# Side-chain edits at a nanobody interface with a DUF86 protein

The site studied here, on a DUF86 domain-containing protein from Campylobacterota, posed a problem of mixed chemistry. Its largely helical surface set glutamates among hydrophobic side chains, so a binder had to cover the nonpolar patches without stranding the charges beside them. The binder was a 117-residue nanobody. All structures and effects on binding were computed, and none was measured.

Target sequence: MYDKEIVIDLLHHMIDATEKILHRNRDICSIDDYLQDDNSLMLLDSICMQLIAIGEAVKKIDKETDKKLFKNYTTIPWREVAGMRDILSHHYFDLNAEVVYEVTTEHILNLQTVLKEILNDYP

Starting nanobody: QVQLAESGGGLVQPGGSLRLSCSASGGEFPISRMGWYRQAPGKQRELVASIYFRRGGTTNYADSVKGRFTISRDNVEKRVYLEMNNLKPEDTAVYYCNAIRGFGLYWGQGTQVTVSS

Folding the sequences together gives this model.
């Protein structure tokens, strides 16, 4: 038996993080937009931190639920989401920008939608 | 998980050509982008070329290789090729294939390219 209130709280934090990512990414049109100057690099770093936080929340939810909550929502690669900390690195700005651009433009909206669905389905 | 296997490296004289190949296997989700990075001794890993498997296969090249290197793909086999022409000593490096899939980033083990007389 796992603590449902911890899981609900973590889901809300993940949804909030996806909102921050969408807002911060609103003017990004290319990978190079992340790499223009110190402000753009700070923006990239801030989005990385939100993705890392989402990944850590996935790990915590998997631990709390004995990996049973996310298994029914197979359109999200939860193992890859959980691994965001390992992928993102300050030493490889160009590579981080490529990963972040792919995630933010192609996958973050679907992740948010699925998280809201999980929260709505949660008894 | 996704496994990447590179081949085609070796020793070549300046002005020569090589063709690198990288195949991807494993994983449940489509690969969206594959590419090549290289790392020379004492230097940071740098982008060489990349290609997307969607949206018409957009390519990107480092300025230092434009006009000499060509990246191409085989969507069925999940394979990319790097045709390297007019090779120069400064192209000497370990070349790494990588792939982006969903939230994931995957690397090959690398293949050595040496351009020397």
């Amino acid at each position: 038996m796992y603590d449902k209130e911890i899981v609900i709280d973590l889901l809300h934090h993940m949804i909030d993080a996806t909102e921050k990512i969408l807002h911060r990414n609103r003017d990004i049109c290319s990978i190079d937009d992340y790499l223009q100057d110190d402000n753009s690099l700070m923006l990239l770093d801030s989005i990385c931190m939100q993705l890392i936080a989402i990944g850590e929340a996935v790990k915590k939810i998997d631990k709390e639920t004995d990996k049973k909550l996310f298994k029914n929502y197979t359109t999200i690669p939860w193992r890859e989401v959980a691994g965001m900390r390992d992928i993102l690195s300050h030493h490889y700005f160009d590579l981080n920008a490529e990963v972040v651009y792919e995630v933010t433009t192609e996958h973050i909206l679907n992740l948010q939608t699925v998280l809201k669905e999980i929260l709505n389905d949660y008894p | 998980q996704v496994q990447l296997a590179e081949s085609g490296g070796g020793l070549v004289q300046p002005g020569g050509s090589l063709r690198l190949s990288c195949s991807a296997s494993g994983g449940e989700f489509p690969i969206s982008r594959m590419g090549w990075y290289r790392q020379a001794p004492g230097k940071q890993r740098e982008l060489v070329a990349s290609i997307y498997f969607r949206r018409g296969g957009t390519t990107n090249y480092a300025d230092s290789v434009k006009g000499r290197f060509t990246i191409s793909r085989d969507n069925v086999e999940k394979r990319v090729y790097l045709e390297m022409n007019n090779l120069k000593p400064e192209d000497t490096a370990v070349y790494y294939c990588n792939a982006i899939r969903g939230f994931g980033l995957y690397w090959g083990q690398g293949t050595q390219v040496t351009v020397s007389s």

Residues were numbered sequentially along each chain, without an antibody numbering scheme. In each round, the nanobody edits were made on the best design so far and compared with it.

## The CDR3 tip and neighbouring loops

Round 1 changed Gly104 to Lys and Leu105 to Met, both in CDR3, and predicted affinity fell sharply. The Gly104 backbone had hydrogen-bonded to the target's Glu80, while Leu105 lay against target Ile87, Leu95 and Val99. The variant could not be placed reliably, and neither edit could be blamed alone.

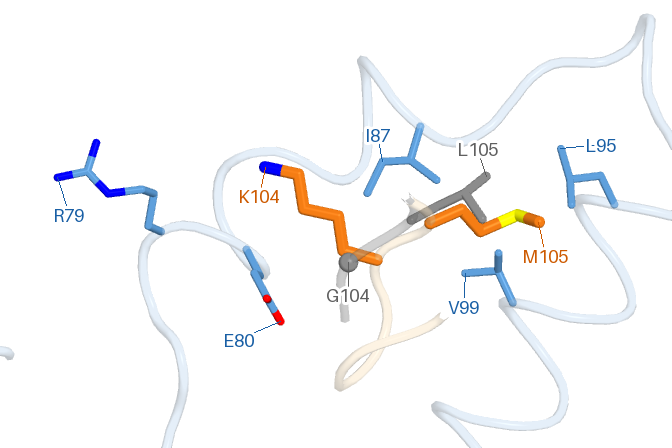
Gly104 to Lys and Leu105 to Met, overlaid on the earlier pose near target Glu80, Ile87, Leu95 and Val99, with old side chains gray, new ones orange and target residues blue. Here and below, any dashes link polar atoms that lie close in one sampled model; some don't hold up in repeat predictions, and the text doesn't count them.

Round 2 paired Arg55 to Thr in CDR2 with Phe103 to Ile in CDR3, and predicted binding was much weaker. Arg55 had no persistent partner, whereas Phe103 filled a pocket formed by target Pro77, Glu80, Val81, Met84, Val103, His107 and Leu111. No dependable pose emerged, but losing the ring seemed the likelier cause.

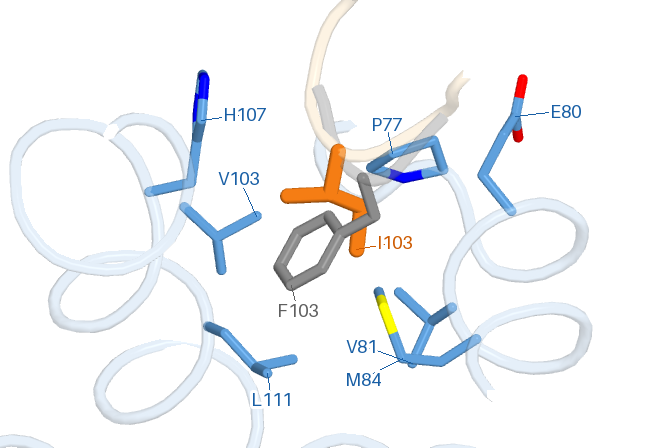
Phe103 to Ile among target Pro77, Val81, Met84, Val103 and His107.

In round 3, Ser32 to Thr in CDR1 and Arg54 to Met in CDR2 were predicted to impair binding severely. Ser32 had hydrogen-bonded to target Glu102, and Arg54 had formed salt bridges with target Glu102 and Glu106. Methionine could not supply that charge, a plausible reason, although the new pose was uncertain.

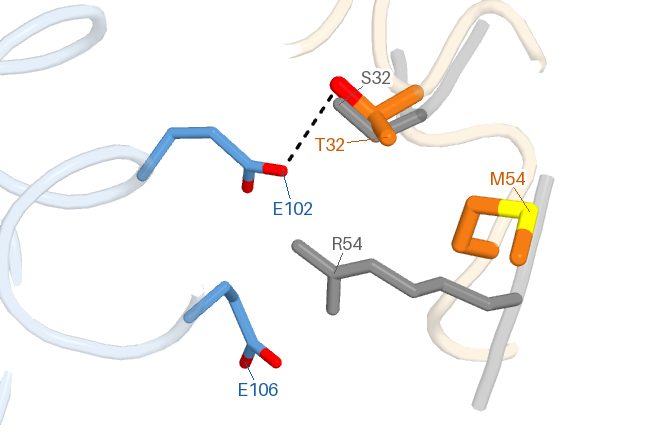
Ser32 to Thr and Arg54 to Met beside target Glu102 and Glu106.

Round 4 made Gly104 to Leu alone, and the design ranked far lower, with no trustworthy pose. Since lysine had also fared badly here, the backbone near target Glu80 probably needed glycine's small size or flexibility.

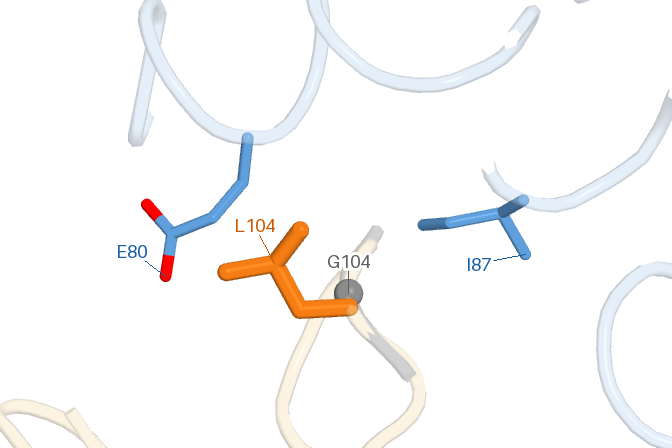
Gly104 to Leu near target Glu80 and Ile87.

With Arg101 to Gly and Phe103 to Met in round 5, predicted affinity was essentially unchanged. The CDR3 salt bridge from Arg101 to target Glu80 disappeared, as did the backbone bonds to that glutamate. Methionine still reached target Pro77, Val81, Val103 and His107, perhaps by flexing into the pocket. The contacts did not explain why the losses cost so little, and the pair was not kept.

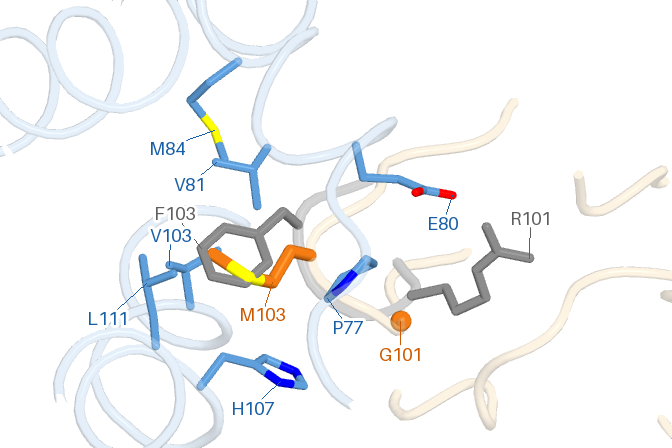
Arg101 to Gly and Phe103 to Met with target Pro77, Glu80, Val81, Val103 and His107.

## The flanks of CDR3

Leu105 to Trp, in round 6, caused a large decrease in predicted affinity. Leucine had fitted against target Ile87, Leu95 and Val99. The bulky indole may have overfilled that space, though no convincing complex was obtained.

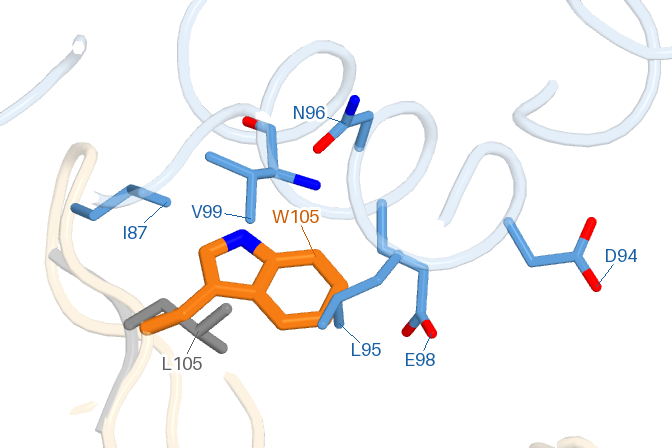
Leu105 to Trp, overlaid on the earlier pose near target Ile87, Leu95 and Val99.

Round 7 combined Ile100 to Pro with Gly102 to Arg and ranked far lower. Ile100 had rested on target Glu98, Val99 and Glu102, while Gly102 only grazed the surface. The pose was unresolved, but proline might have distorted the loop, or arginine crowded it.

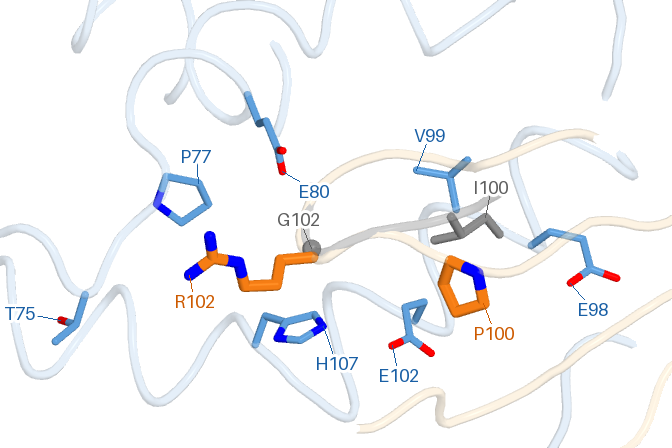
Ile100 to Pro and Gly102 to Arg near target Glu80, Glu98, Val99, Glu102 and His107.

In round 8, Ile100 to Pro came with Tyr106 to Phe, and predicted affinity dropped steeply. The second edit removed the hydroxyl that had bonded to target Glu80. Placement was again unreliable, and the proline shared with round 7 was the natural suspect.

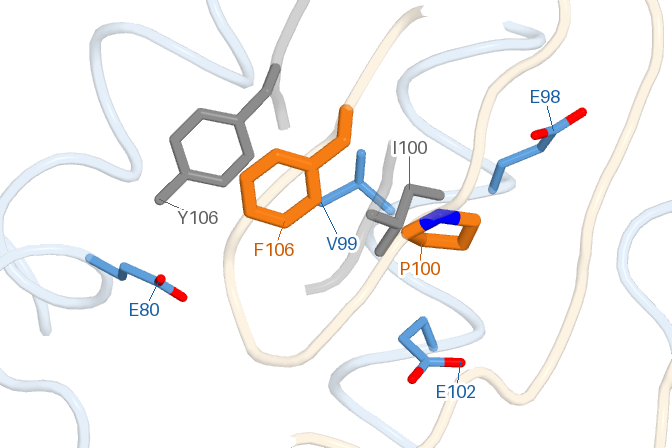
Ile100 to Pro and Tyr106 to Phe with target Glu80, Glu98, Val99 and Glu102.

Round 9 introduced Arg101 to Tyr and Leu105 to Ile, and predicted binding was far weaker, with no well-defined pose. Round 5 had tolerated losing the salt bridge to target Glu80, so tyrosine's bulk, or isoleucine's different branching against target Leu95, seemed more likely responsible.

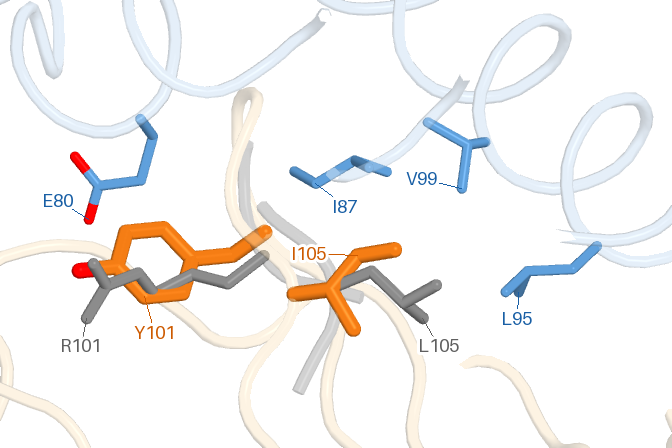
Arg101 to Tyr and Leu105 to Ile near target Glu80, Ile87, Leu95 and Val99.

## CDR1, CDR2 and the acidic helical face

Arg55 to Tyr, in round 10, left predicted affinity about level. Tyrosine hydrogen-bonded to target Glu106, where arginine had made no lasting contact. An exposed bond competes with water and may have added little. The starting nanobody remained the best design so far.

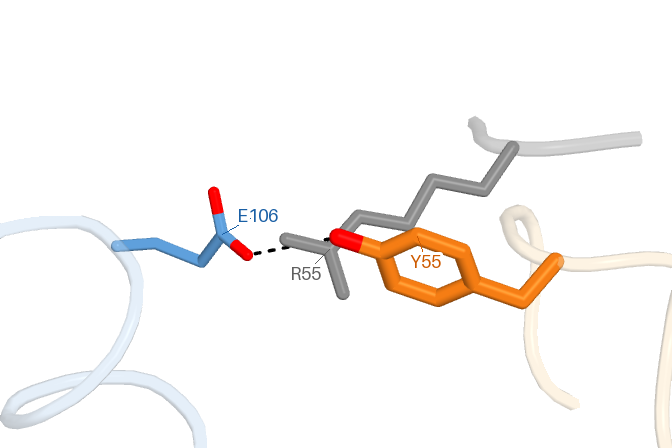
Arg55 to Tyr beside target Glu106.

Round 11 changed Arg33 to Tyr in CDR1, and predicted affinity rose. A salt bridge to target Glu98 gave way to a ring lying across target Leu95 and Glu98, plausibly burying more nonpolar surface. In CDR2, Tyr52 gained contact with target Ile31 and a hydrogen bond to target Glu102, and Arg54 settled against that glutamate. Framework Tyr37 lost its bond to target Glu98, and Leu105 left target Val99. Tyr33 was carried forward.

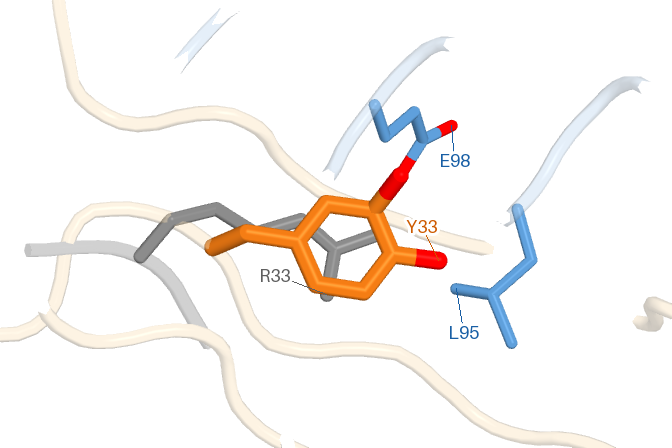
Arg33 to Tyr against target Leu95 and Glu98.

In round 12, Arg54 to Leu with Leu105 to Phe was predicted to impair binding greatly. The variant, which could not be positioned with confidence, lacked the charge that had paired with target Glu102 and Glu106 and carried more bulk where leucine had met target Ile87 and Leu95. Either could have been responsible.

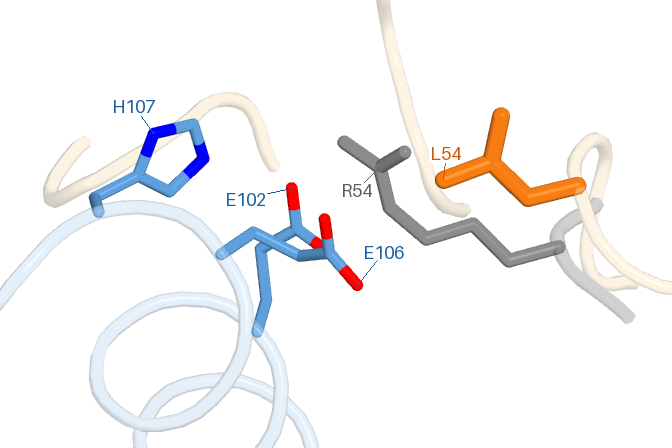
Arg54 to Leu, overlaid on the earlier pose near target Glu102, Glu106 and His107.

Round 13 made two CDR2 edits, Tyr52 to Arg and Gly57 to Ile, and predicted binding was stronger. Arg52 gave up tyrosine's contact with target Tyr101 and its bond to target Glu102, but stayed against target Ile31 and formed a salt bridge with target Glu98. This restored the charge pairing lost in round 11 and was the likelier source of the gain, since position 57 stayed clear of the target. Neither edit was tested alone, and both were kept.

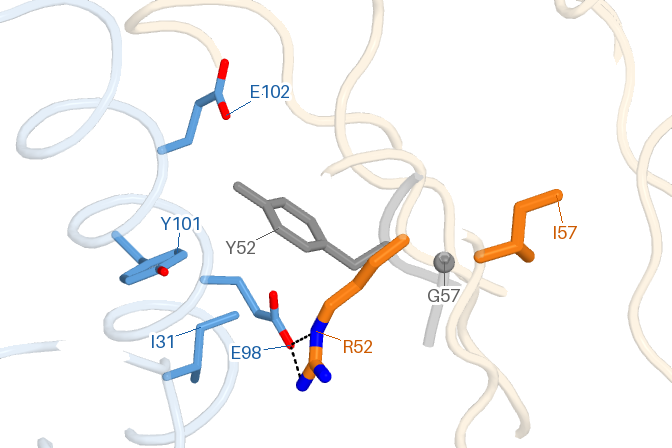
Tyr52 to Arg and Gly57 to Ile with target Ile31, Glu98, Tyr101 and Glu102.

With Pro30 to Gly and Ser32 to Ala in round 14, predicted affinity increased. Neither residue at position 30 engaged the target. Ala32 stayed against target Glu102 without serine's hydrogen bond, and the backbones of Phe103 and Gly104 lost their bonds to target Glu80. These contacts did not explain the gain, though CDR1 may have relaxed. This variant became the best design so far.

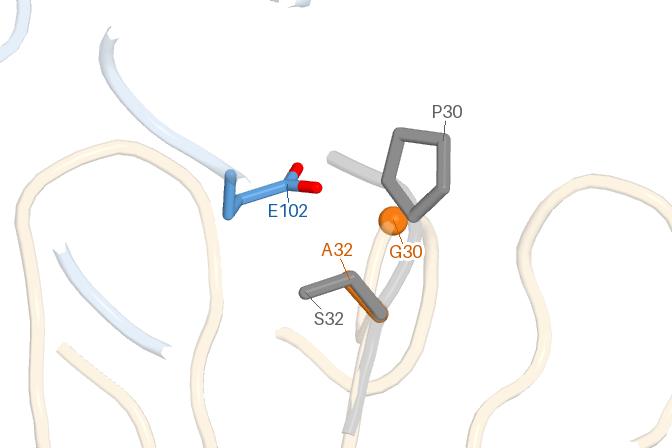
Pro30 to Gly and Ser32 to Ala near target Glu102.

## CDR3 and the pocket beside target Glu80

Round 15 tested Tyr106 to Phe alone, and predicted affinity held steady. The ring leaned on target Glu80 instead of hydrogen-bonding to it, and the backbone bonds from Phe103 and Gly104 returned. The hydroxyl thus appeared dispensable, strengthening the case against proline in round 8. Tyr106 was retained.

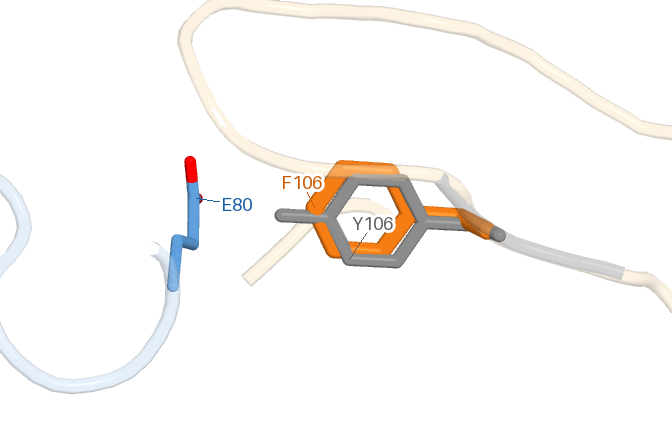
Tyr106 to Phe beside target Glu80.

Ile100 to Tyr, in round 16, ranked far lower. Tyrosine touched target Val99 and Glu102 and bonded to the Val99 backbone, but lost isoleucine's contact with target Glu98. Although framework Leu47 reached target Asp94 and Gly104 regained its backbone bond, Ala32 separated from target Glu102 and Tyr33 from target Leu95. The larger ring probably wedged CDR1 away.

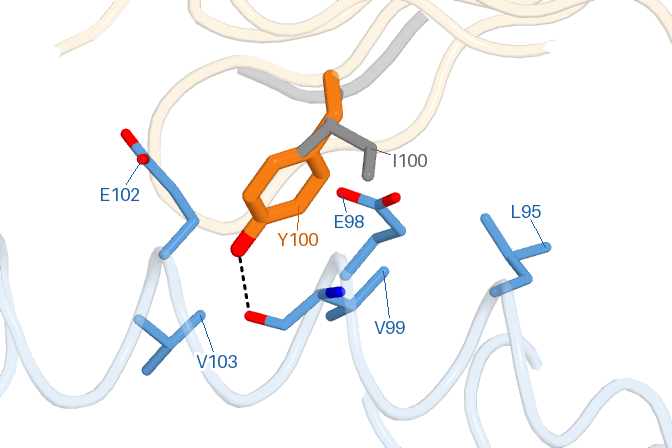
Ile100 to Tyr among target Leu95, Glu98, Val99 and Glu102.

In round 17, Phe103 to Leu brought a large fall in predicted affinity. Leucine kept target Pro77, Val103 and His107 but lost Glu80, Val81, Met84 and Leu111, suggesting an underfilled pocket. The longer methionine of round 5 had still reached target Val81, although in a different background.

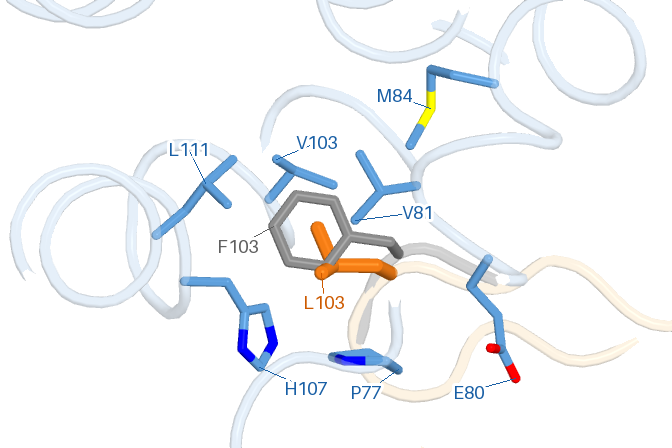
Phe103 to Leu among target Pro77, Val81, Met84, Val103, His107 and Leu111.

Round 18 changed Gly102 to Ile and Tyr106 to Trp, and predicted binding was much weaker. Ile102 pressed on target Pro77 and His107, where glycine had only skimmed the surface, and Trp106 lay against target Glu80 without a hydrogen bond. Tyr33 lost target Leu95, hinting that bulk at either position had shifted the nanobody.

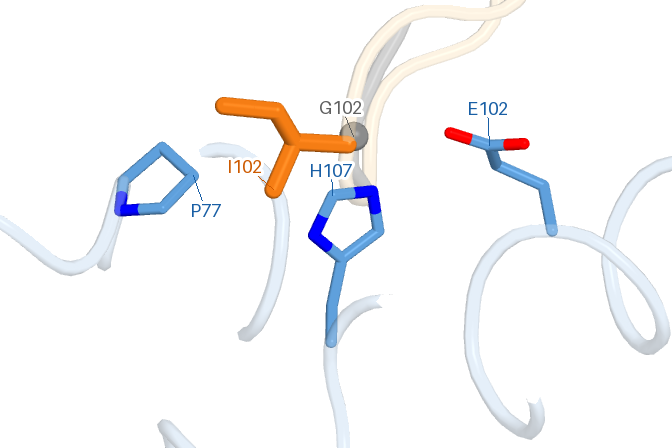
Gly102 to Ile near target Pro77, Glu102 and His107.

With Phe103 to Lys in round 19, predicted affinity decreased drastically, and no credible pose remained. Burying a charge in the largely hydrophobic pocket was probably too costly, even with target Glu80 nearby.

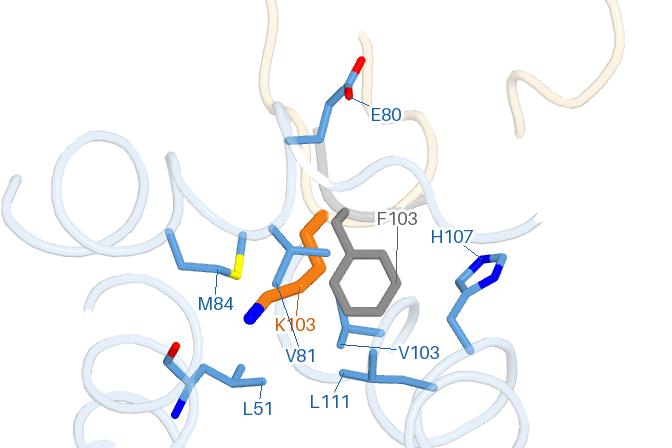
Phe103 to Lys, overlaid on the earlier pose among target Glu80, Val81, Met84, Val103 and Leu111.

## The interface as a whole

The best design overall came from round 14 and carried Pro30 to Gly, Ser32 to Ala, Arg33 to Tyr, Tyr52 to Arg and Gly57 to Ile. It ranked far higher than the starting nanobody, and its interface was predicted with confidence.

Final nanobody: QVQLAESGGGLVQPGGSLRLSCSASGGEFGIAYMGWYRQAPGKQRELVASIRFRRGITTNYADSVKGRFTISRDNVEKRVYLEMNNLKPEDTAVYYCNAIRGFGLYWGQGTQVTVSS

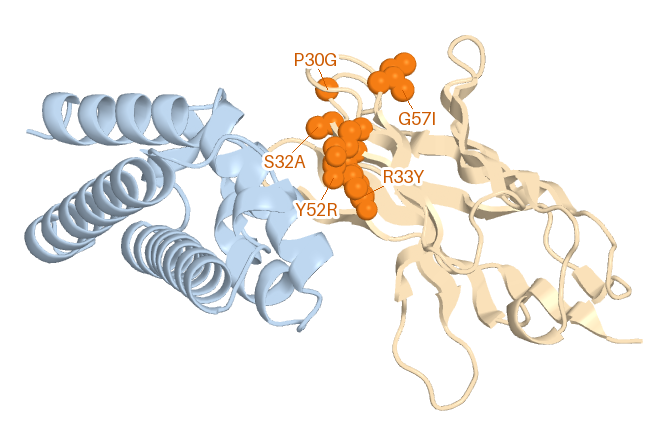
The final complex, with the target pale blue, the nanobody pale orange and side chains that differ from the start as orange spheres.

The predictions favored a hydrophobic CDR3 bordered by positive charge. Phe103 filled the pocket around target Val81, Met84 and Leu111, with only methionine tolerated in its place, in one paired edit. Medium-sized aliphatic Ile100 and Leu105 covered target Val99, Ile87 and Leu95, while Tyr33, joined by framework Tyr37 and Trp107, supplied aromatic cover for target Leu95. Arg52 and Arg54 met target Glu98 and Glu102, and Arg55 reached target Glu106, although position 55 had earlier accepted tyrosine. The polar contacts from Arg101 and Tyr106 to target Glu80 appeared negotiable.

The predictions disfavored branched aliphatic or charged residues at nanobody position 103, proline or tyrosine at 100, tryptophan at 105 and a large side chain at 104. On the weaker evidence of paired edits, they also favored keeping glycine at 102, leucine at 105 and arginine at 54. The gains in predicted affinity came from leaving CDR3 intact and refining CDR1 and CDR2 along the acidic face.